Nanobody designs against a ribonuclease P protein

The target is the ribonuclease P protein component from an Oscillospiraceae bacterium.

Target sequence: MKRYISIKENKDFKRLYFRGKSFVDPCFVMYVAKGKKGKTRIGITAGKKIGCAVCRNRAKRLIRAAFSSLANRITPGYDFIFVARIRMLEKKSYTIAEGMEKHLRAAGVWCEIPSD

Starting nanobody, numbered sequentially along the chain: QVQLVESGGGLVQPGGSLRLSCAASGRDFSYLTINWVRQPPGKGLEWVSGISGTSGEKTYADSVEGRFTIIRDNDKKMVYLQMTSLKTEDTAVYYCAKGPAELDLSFLKYEGQGTQVTVSS

A model of the two together, with the target as the first chain:
């Protein structure tokens, strides 16, 4: 069973941008808000400032890999949007995951005992 | 829900200075990213500057860098735009807007009526 679901609807992205709490990392901005009970949902945005389509796709892959590595530690019931920042293109997914964990802890959605 | 209201516009001579204010009402202002956007007469919207909520990171359009300073006061729920060395091309209605500074203008939300800045001799 998947540990998370992709956010696809524009209304969900907008809700997170305008009403979610934002956490700024050198490599990304994380938005978080309560979502559907028992679900973890993630959306990823890589804007034109990141560069060409190849660069934007790489940024999205780095975020997905980092999030997947942490997914069993995330309190269910929250929605996340990650906005890529150009500096992440210089980093590996494990470096992204370290920053992501820091912000997940700061957001109060981190479980010390993995769900696995 | 956070609402934003702009003020502080006026008529100023080229080379002059002006400070715009963006007053926020509502909860959770301190984590929102706030932007200044302007609309020159007869033209479309143009992003000017942004300031992130959690880090306080500031960004500027090339056309205003070095002349404008964005300032955030979370205690007073205010964002300011300190403008110096004003030019006639800075004439516009200025809006504050919430949303991610890393993305284009279509991702921003505007709630106020804006404040007019006119730079003219």
């Amino acid at each position: 069973m998947k540990r998370y679901i992709s956010i696809k609807e524009n209304k969900d992205f907008k809700r997170l941008y305008f009403r979610g709490k934002s956490f700024v990392d050198p490599c990304f901005v994380m938005y978080v808000a309560k979502g559907k009970k028992g679900k973890t949902r993630i959306g990823i945005t890589a804007g034109k400032k990141i560069g060409c389509a190849v660069c934007r796709n790489r940024a999205k892959r780095l975020i997905r890999a980092a999030f997947s590595s942490l997914a069993n530690r995330i309190t269910p019931g929250y929605d996340f949007i990650f906005v890529a920042r150009i500096r992440m293109l210089e980093k590996k997914s494990y470096t992204i995951a370290e920053g992501m964990e820091k912000h997940l802890r700061a957001a109060g959605v981190w479980c010390e005992i993995p769900s696995d | 829900q956070v609402q934003l209201v702009e003020s502080g516009g006026g008529l100023v001579q080229p080379g002059g200075s002006l400070r715009l204010s963006c007053a926020a009402s509502g909860r959770d202002f301190s984590y929102l990213t706030i932007n200044w956007v302007r609309q020159p007469p007869g033209k479309g919207l143009e992003w000017v500057s942004g300031i992130s909520g959690t880090s306080g990171e500031k960004t500027y359009a090339d056309s205003v860098e070095g002349r404008f300073t964005i300032i955030r006061d979370n205690d007073k729920k205010m964002v300011y735009l300190q403008m110096t060395s004003l030019k006639t091309e800075d004439t516009a209605v200025y809006y504050c807007a919430k949303g991610p500074a890393e993305l284009d203008l279509s991702f921003l939300k505007y709630e106020g009526q804006g404040t007019q800045v006119t730079v003219s001799s």

All structures and binding outcomes here are computed predictions, and none has been measured in an experiment.

Design 1. The binder edits are S55D and L103E. S55 rests against target V24, and L103 against target T45 and V83. Predicted binding is far weaker than for the starting design, and the variant cannot be placed reliably on the target. Both edits bring a carboxylate to largely nonpolar surface, where shedding water is probably costly, though either could be responsible.

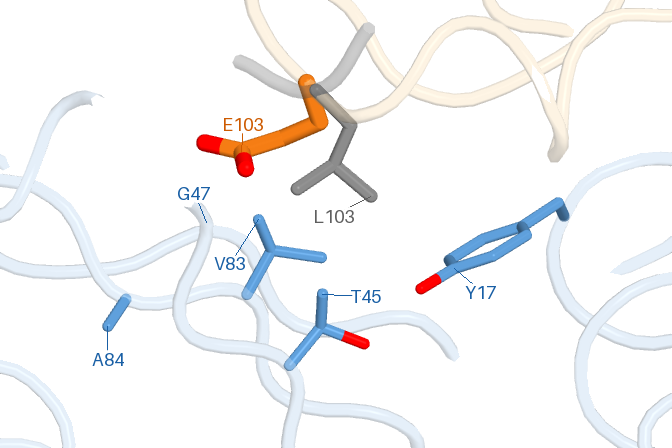
Binder L103E with target Y17, T45, V83 and A84, showing the old side chain in gray, the new one in orange and target residues in blue. The close-ups each come from a single predicted structure, whose polar contacts are dashed; a bond that most other predictions lack is treated as absent in the text.

Design 2. S30R and A101S go into the starting nanobody, where S30 has no consistent partner and A101 just grazes target K49. The pair is predicted to enhance affinity, so both edits carry forward in the best design so far. S101 makes a backbone hydrogen bond with target K49, while R30 finds no lasting contact. That bond is a plausible source of the gain, but neither edit is tested alone.

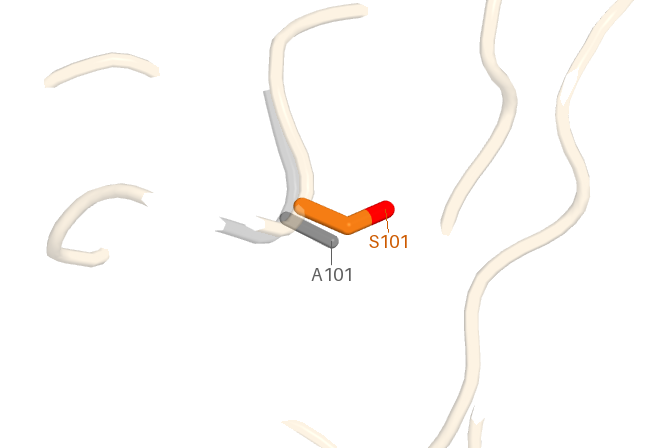
Binder A101S, with no target residue near enough to draw.

Design 3. P100F and K109M change the binder residues lying against target Y17 and F18, respectively. With these edits made, the best design so far is expected to remain much the better binder. No dependable pose emerges. Phenylalanine may be too bulky for the proline's place, or the loop may need proline's rigidity; losing the lysine could also contribute.

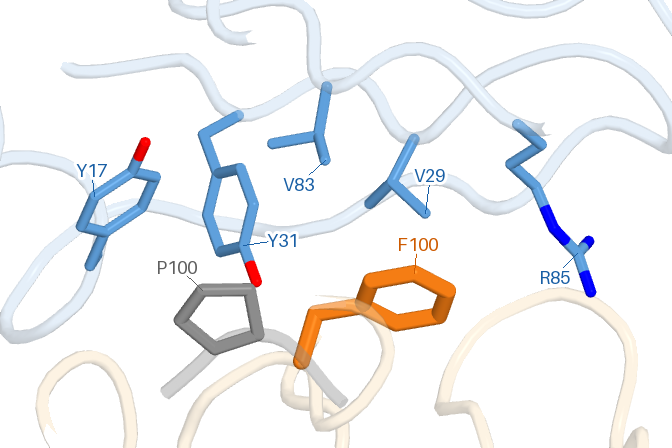
Binder P100F among target Y17, V29, Y31, V83 and R85.

Design 4. E102T and L103I alter neighbors in the binder: E102 forms a salt bridge with target R85, and L103 contacts target T45 and V83. The prediction is for much weaker binding than the best design so far, with no trustworthy placement. Threonine cannot supply the charge that pairs with the arginine, and isoleucine, branching nearer the backbone, may fit less well than leucine.

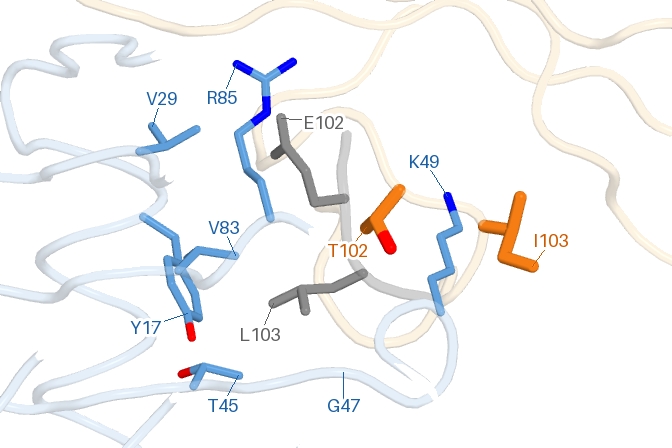
Binder L103I and E102T, laid onto the earlier design's pose, near target Y17, T45, K49, V83 and R85.

Design 5. S55G removes a side chain that now only brushes target V24, and E102L replaces the glutamate paired with target R85. Compared with the best design so far, the edits are predicted to reduce affinity sharply. The new contacts are uncertain, but leucine cannot form a salt bridge. That loss is a likely cause, although glycine might also loosen its own loop.

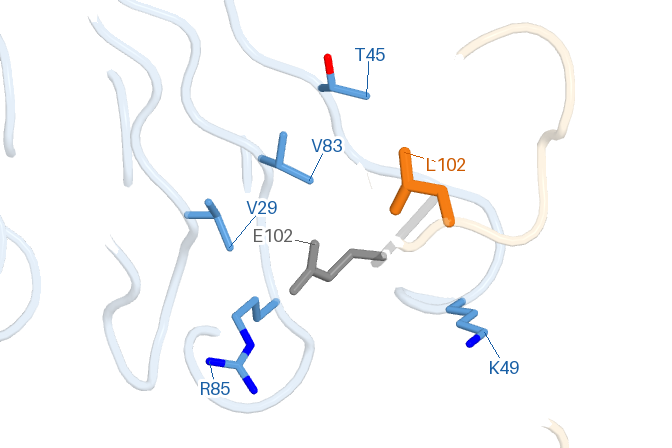
Binder E102L beside target V29, T45, K49, V83 and R85.

Design 6. The edits are Y31F and P100G. Binder Y31 lies against target K21 and makes backbone hydrogen bonds with target S22, while P100 meets target Y17. If both go in, the best design so far is predicted to bind far better than the result. The variant has no clear pose. Phenylalanine keeps the ring and could keep the backbone bonds, so I suspect the flexible glycine more, without being able to separate them.

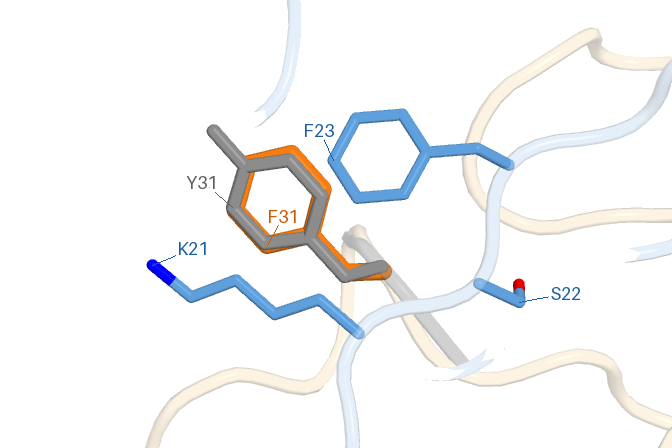
Binder Y31F, superposed on the earlier design's pose, with target K21, S22 and F23.

Design 7. F107Y adds a hydroxyl to the binder ring that touches target Y17. Predicted binding is essentially unchanged from the best design so far, and the edit is not kept. Y107 retains that contact and reaches target T45, while binder E57 gains contact with target V24. The shared aromatic ring probably does the same job, and the extra contacts bring no evident benefit.

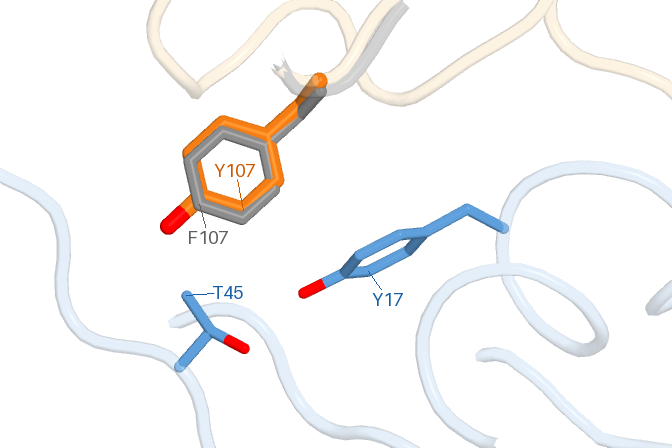
Binder F107Y next to target Y17 and T45.

Design 8. L32W and G99E enlarge two binder residues. L32 contacts target R19, and G99 sits at the fringe of target Y17, F18 and Y31. Relative to the best design so far, the pair is predicted to cut affinity severely. No convincing complex forms in the model. Crowding is a reasonable guess, particularly where a charged side chain replaces glycine beside aromatic rings.

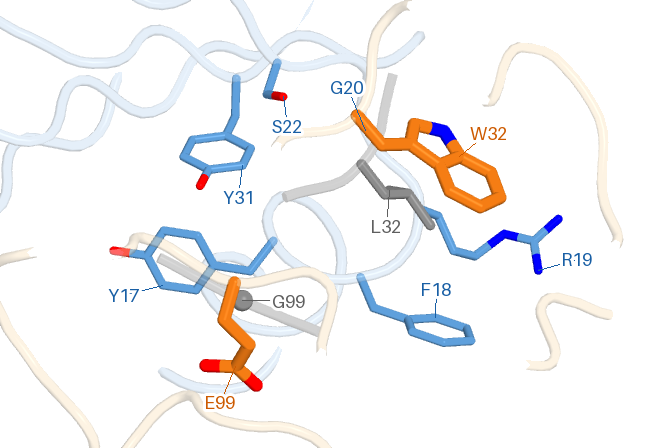
Binder L32W and G99E with target Y17, F18, R19, S22 and Y31.

Design 9. L103S shortens the binder leucine seated on target T45 and V83. With this edit alone, the variant is expected to fall far behind the best design so far. Its position on the target becomes uncertain. Here the loss belongs to one residue, and a small polar serine presumably cannot cover the nonpolar patch that leucine buries. The same need would account for design 1.

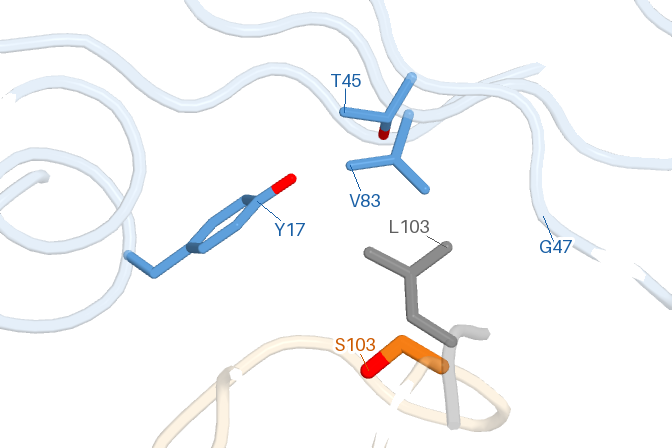
Binder L103S facing target Y17, T45, G47 and V83.

Design 10. T54N replaces a binder threonine that touches target S22 and F23 and hydrogen bonds to the backbone of that serine. Modelled binding is about level with the best design so far, which keeps its threonine. N54 holds only the contact with target F23, suggesting that the hydrogen bond contributes little.

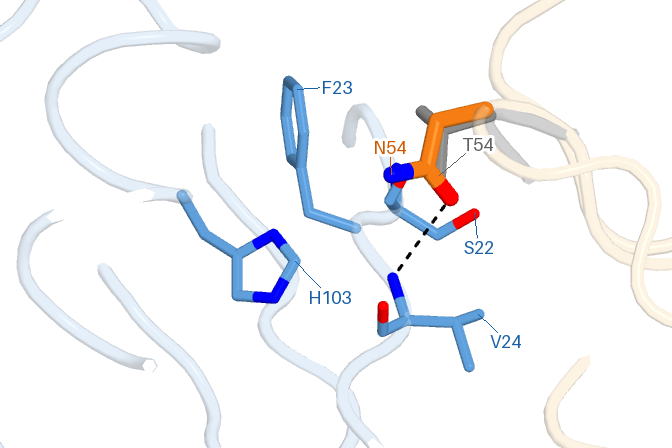
Binder T54N near target S22, F23, V24 and H103.

Design 11. G53R and G99S give side chains to two binder glycines, the first skimming target S22 and the second target Y17, F18 and Y31. Against the best design so far, they are predicted to lower affinity greatly. There is no reliable pose to inspect. One or both sites may lack room, or may need a backbone conformation that glycine adopts most easily.

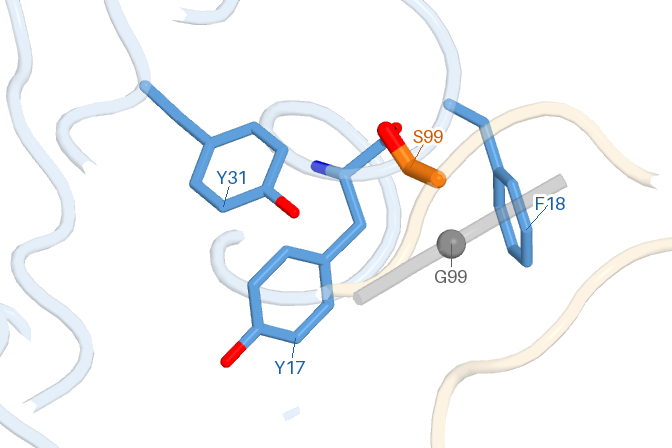
Binder G99S beside target Y17, F18 and Y31.

Design 12. Y31Q and E102F replace the binder tyrosine at target K21 and S22 and the glutamate bridging to target R85. If they go ahead, the best design so far remains the stronger predicted binder by a wide margin. The variant's binding mode is unresolved. Phenylalanine probably cannot make up for the lost charge pair, and glutamine lacks the tyrosine's broad packing face.

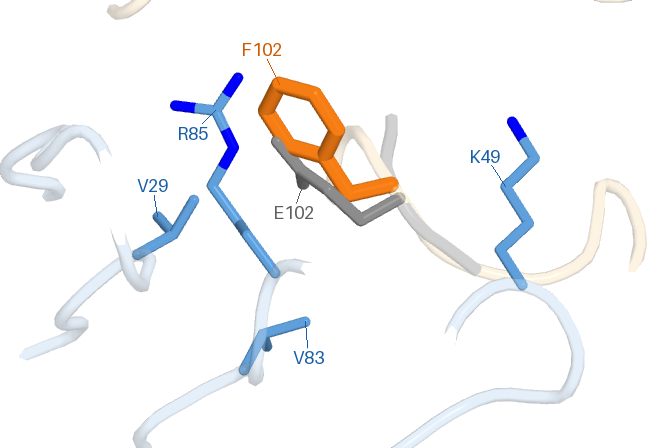
Binder E102F with target V29, K49, V83 and R85.

Design 13. P100F is paired with S101T. Binder P100 rests on target Y17, and S101 has the backbone hydrogen bond with target K49. Computed binding is greatly weakened relative to the best design so far, and the contacts cannot be read with confidence. Threonine could in principle keep a backbone bond, so suspicion falls on P100F, shared with design 3 but never isolated.

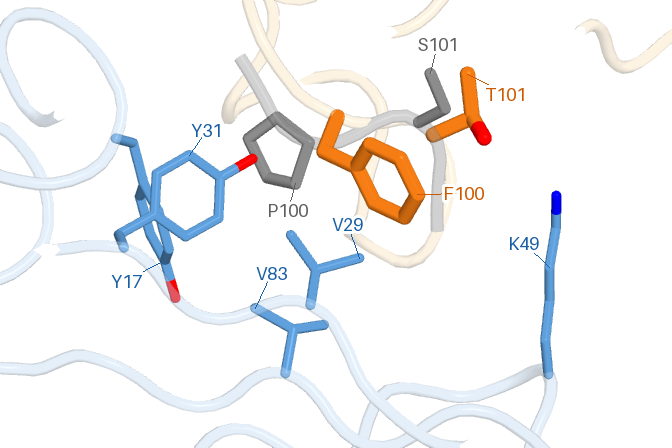
Binder P100F and S101T among target Y17, V29, Y31, K49 and V83.

Design 14. Y31I and S101R change two binder residues involved in backbone hydrogen bonds, with target S22 and K49 respectively; the tyrosine also leans on target K21. The edits are predicted to leave affinity far below that of the best design so far. No credible pose results. A branched isoleucine might disturb the backbone pairing, and arginine might be repelled by target K49.

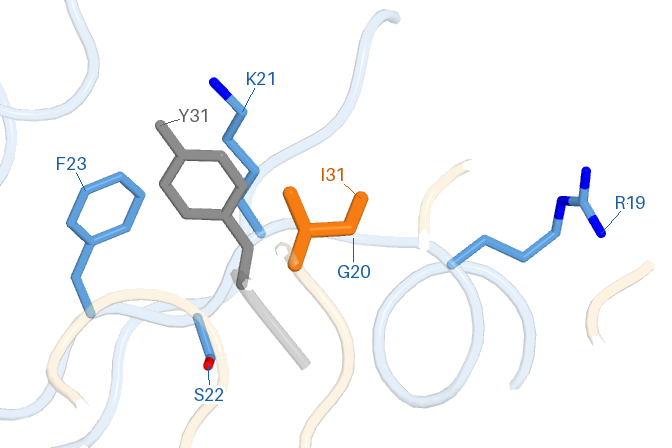
Binder Y31I along target R19, G20, K21, S22 and F23.

Design 15. T54Q and L103I replace the binder threonine at target S22 and F23 and the leucine at target T45 and V83. With both in place, the variant is expected to bind less well than the best design so far, and its placement is uncertain. Since position 54 tolerates asparagine, isoleucine's shape is the likelier problem. The drop is smaller than in design 4, hinting that E102T adds its own cost there.

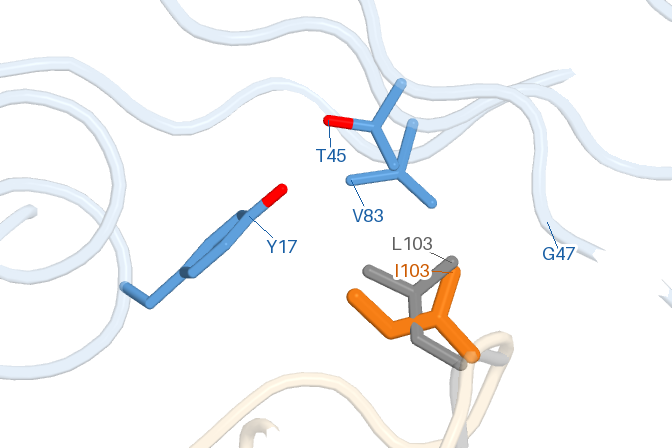
Binder L103I against target Y17, T45, G47 and V83.

Design 16. S52N accompanies F107Y. Binder S52 makes glancing contact with target V24, and F107 lies on target Y17. The binding prediction roughly matches the best design so far, and neither edit is retained. N52 hydrogen bonds to target S22 and settles against V24, while Y107 stays on target Y17. The new bond may only repay the cost of taking the amide out of water.

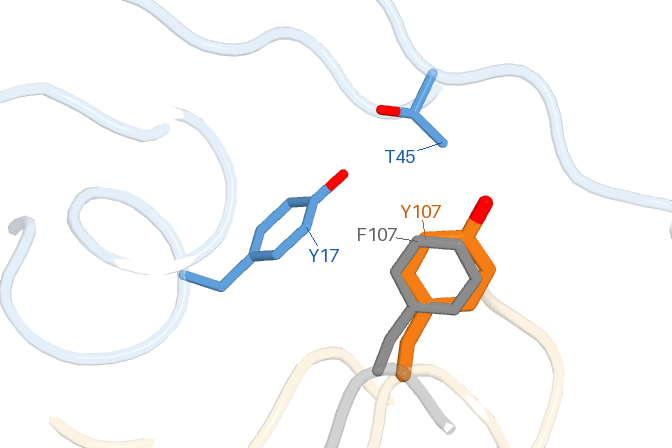
Binder F107Y alongside target Y17 and T45.

Design 17. T33I replaces a binder threonine that hydrogen bonds to target S22. Compared with the best design so far, it is predicted to enhance affinity greatly, and it carries forward. I33 fits against target S22, V24 and V29. Binder Y31 also gains target F23 and binder P100 gains target Y31, while binder T54 loses its bond to the target S22 backbone. Covering the valines with a nonpolar side chain seems to be worth more than the hydrogen bonds given up.

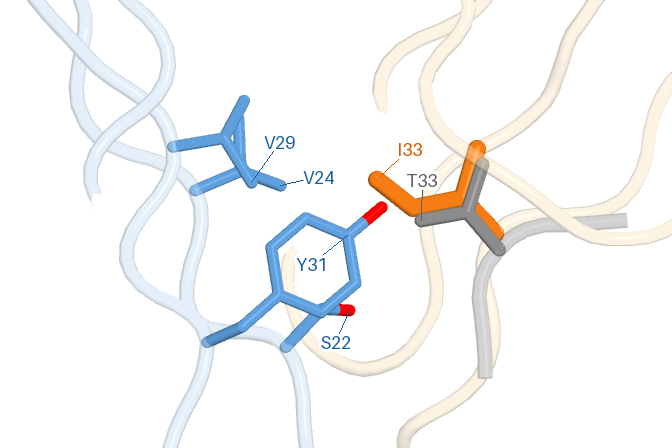
Binder T33I with target S22, V24, V29 and Y31.

Design 18. T54L and L105P change two binder residues that have no persistent target contact at this stage. With these edits, the variant is predicted to outperform the best design so far, and both are kept. L54 lies against target F23, while P105 has no regular partner. Binder P100 gains target V83 as L103 loses it, and binder F107 leaves target Y17. Leucine on an aromatic ring could explain the gain, but so could proline reshaping its loop.

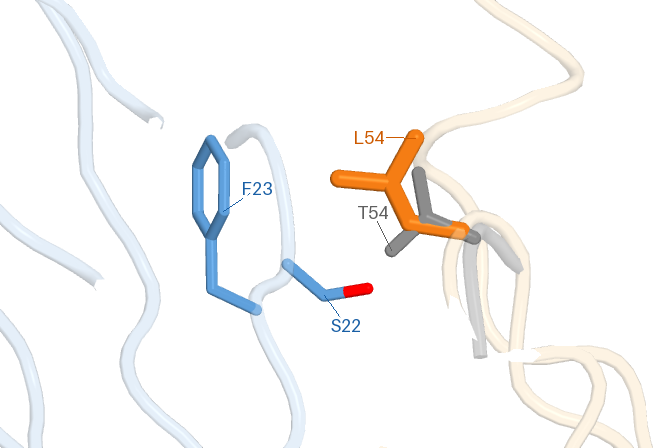
Binder T54L beside target S22 and F23.

Design 19. The edits are I33E and K109V. Binder I33 now contacts target S22 and V24, and K109 lies against target F18. Predicted binding is much weaker than for the best design so far. E33 hydrogen bonds to target Y31, V109 still touches target F18, and binder E111 joins it there. With that ring still covered, the likelier cause is exchanging nonpolar packing at position 33 for a partly buried charge.

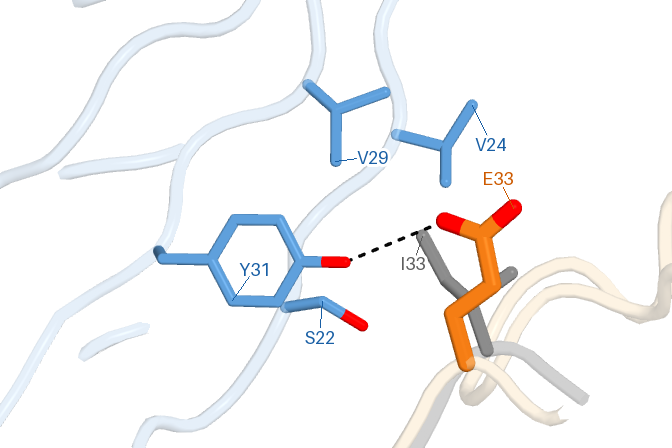
Binder I33E near target S22, V24, V29 and Y31.

The best design overall is design 18, which carries S30R, T33I, T54L, A101S and L105P. It is predicted to bind far better than the starting nanobody, with a confidently modelled interface.

Final sequence: QVQLVESGGGLVQPGGSLRLSCAASGRDFRYLIINWVRQPPGKGLEWVSGISGLSGEKTYADSVEGRFTIIRDNDKKMVYLQMTSLKTEDTAVYYCAKGPSELDPSFLKYEGQGTQVTVSS

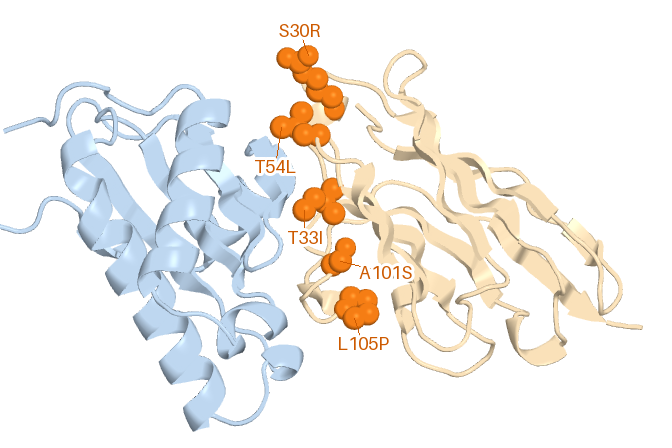
The whole final complex, with the target in pale blue, the binder in pale orange and side chains that differ from the start as orange spheres.

The predictions favor a binder that lays nonpolar side chains along the target strand from K21 to V24. Isoleucine at binder position 33, against target S22 and V24, is the clearest gain from a single edit. Beside it, binder Y31 pairs backbone to backbone with target S22 and covers target K21 and F23. Binder S52 meets target V24, and leucine at 54 appears to suit target F23, though it shares its credit with P105.

On the neighboring surface, the predictions favor proline at binder position 100 against target Y17, Y31 and V83, and leucine at 103 against target Y17 and T45. Binder glutamates 57 and 102 both pair with target R85, binder S101 makes a backbone hydrogen bond with target K49, and binder K109 rests on target F18.

The firmest thing to avoid is a small polar residue at binder position 103. On the evidence of paired edits, the predictions also disfavor acids at 33 or 103, isoleucine at 103, loss of the charge at 102, and replacement of binder Y31, G99 or P100. Polar swaps at binder positions 52 and 54 and an added hydroxyl at 107 change little, so well-fitted nonpolar packing, with the salt bridges preserved, looks the better route to predicted affinity.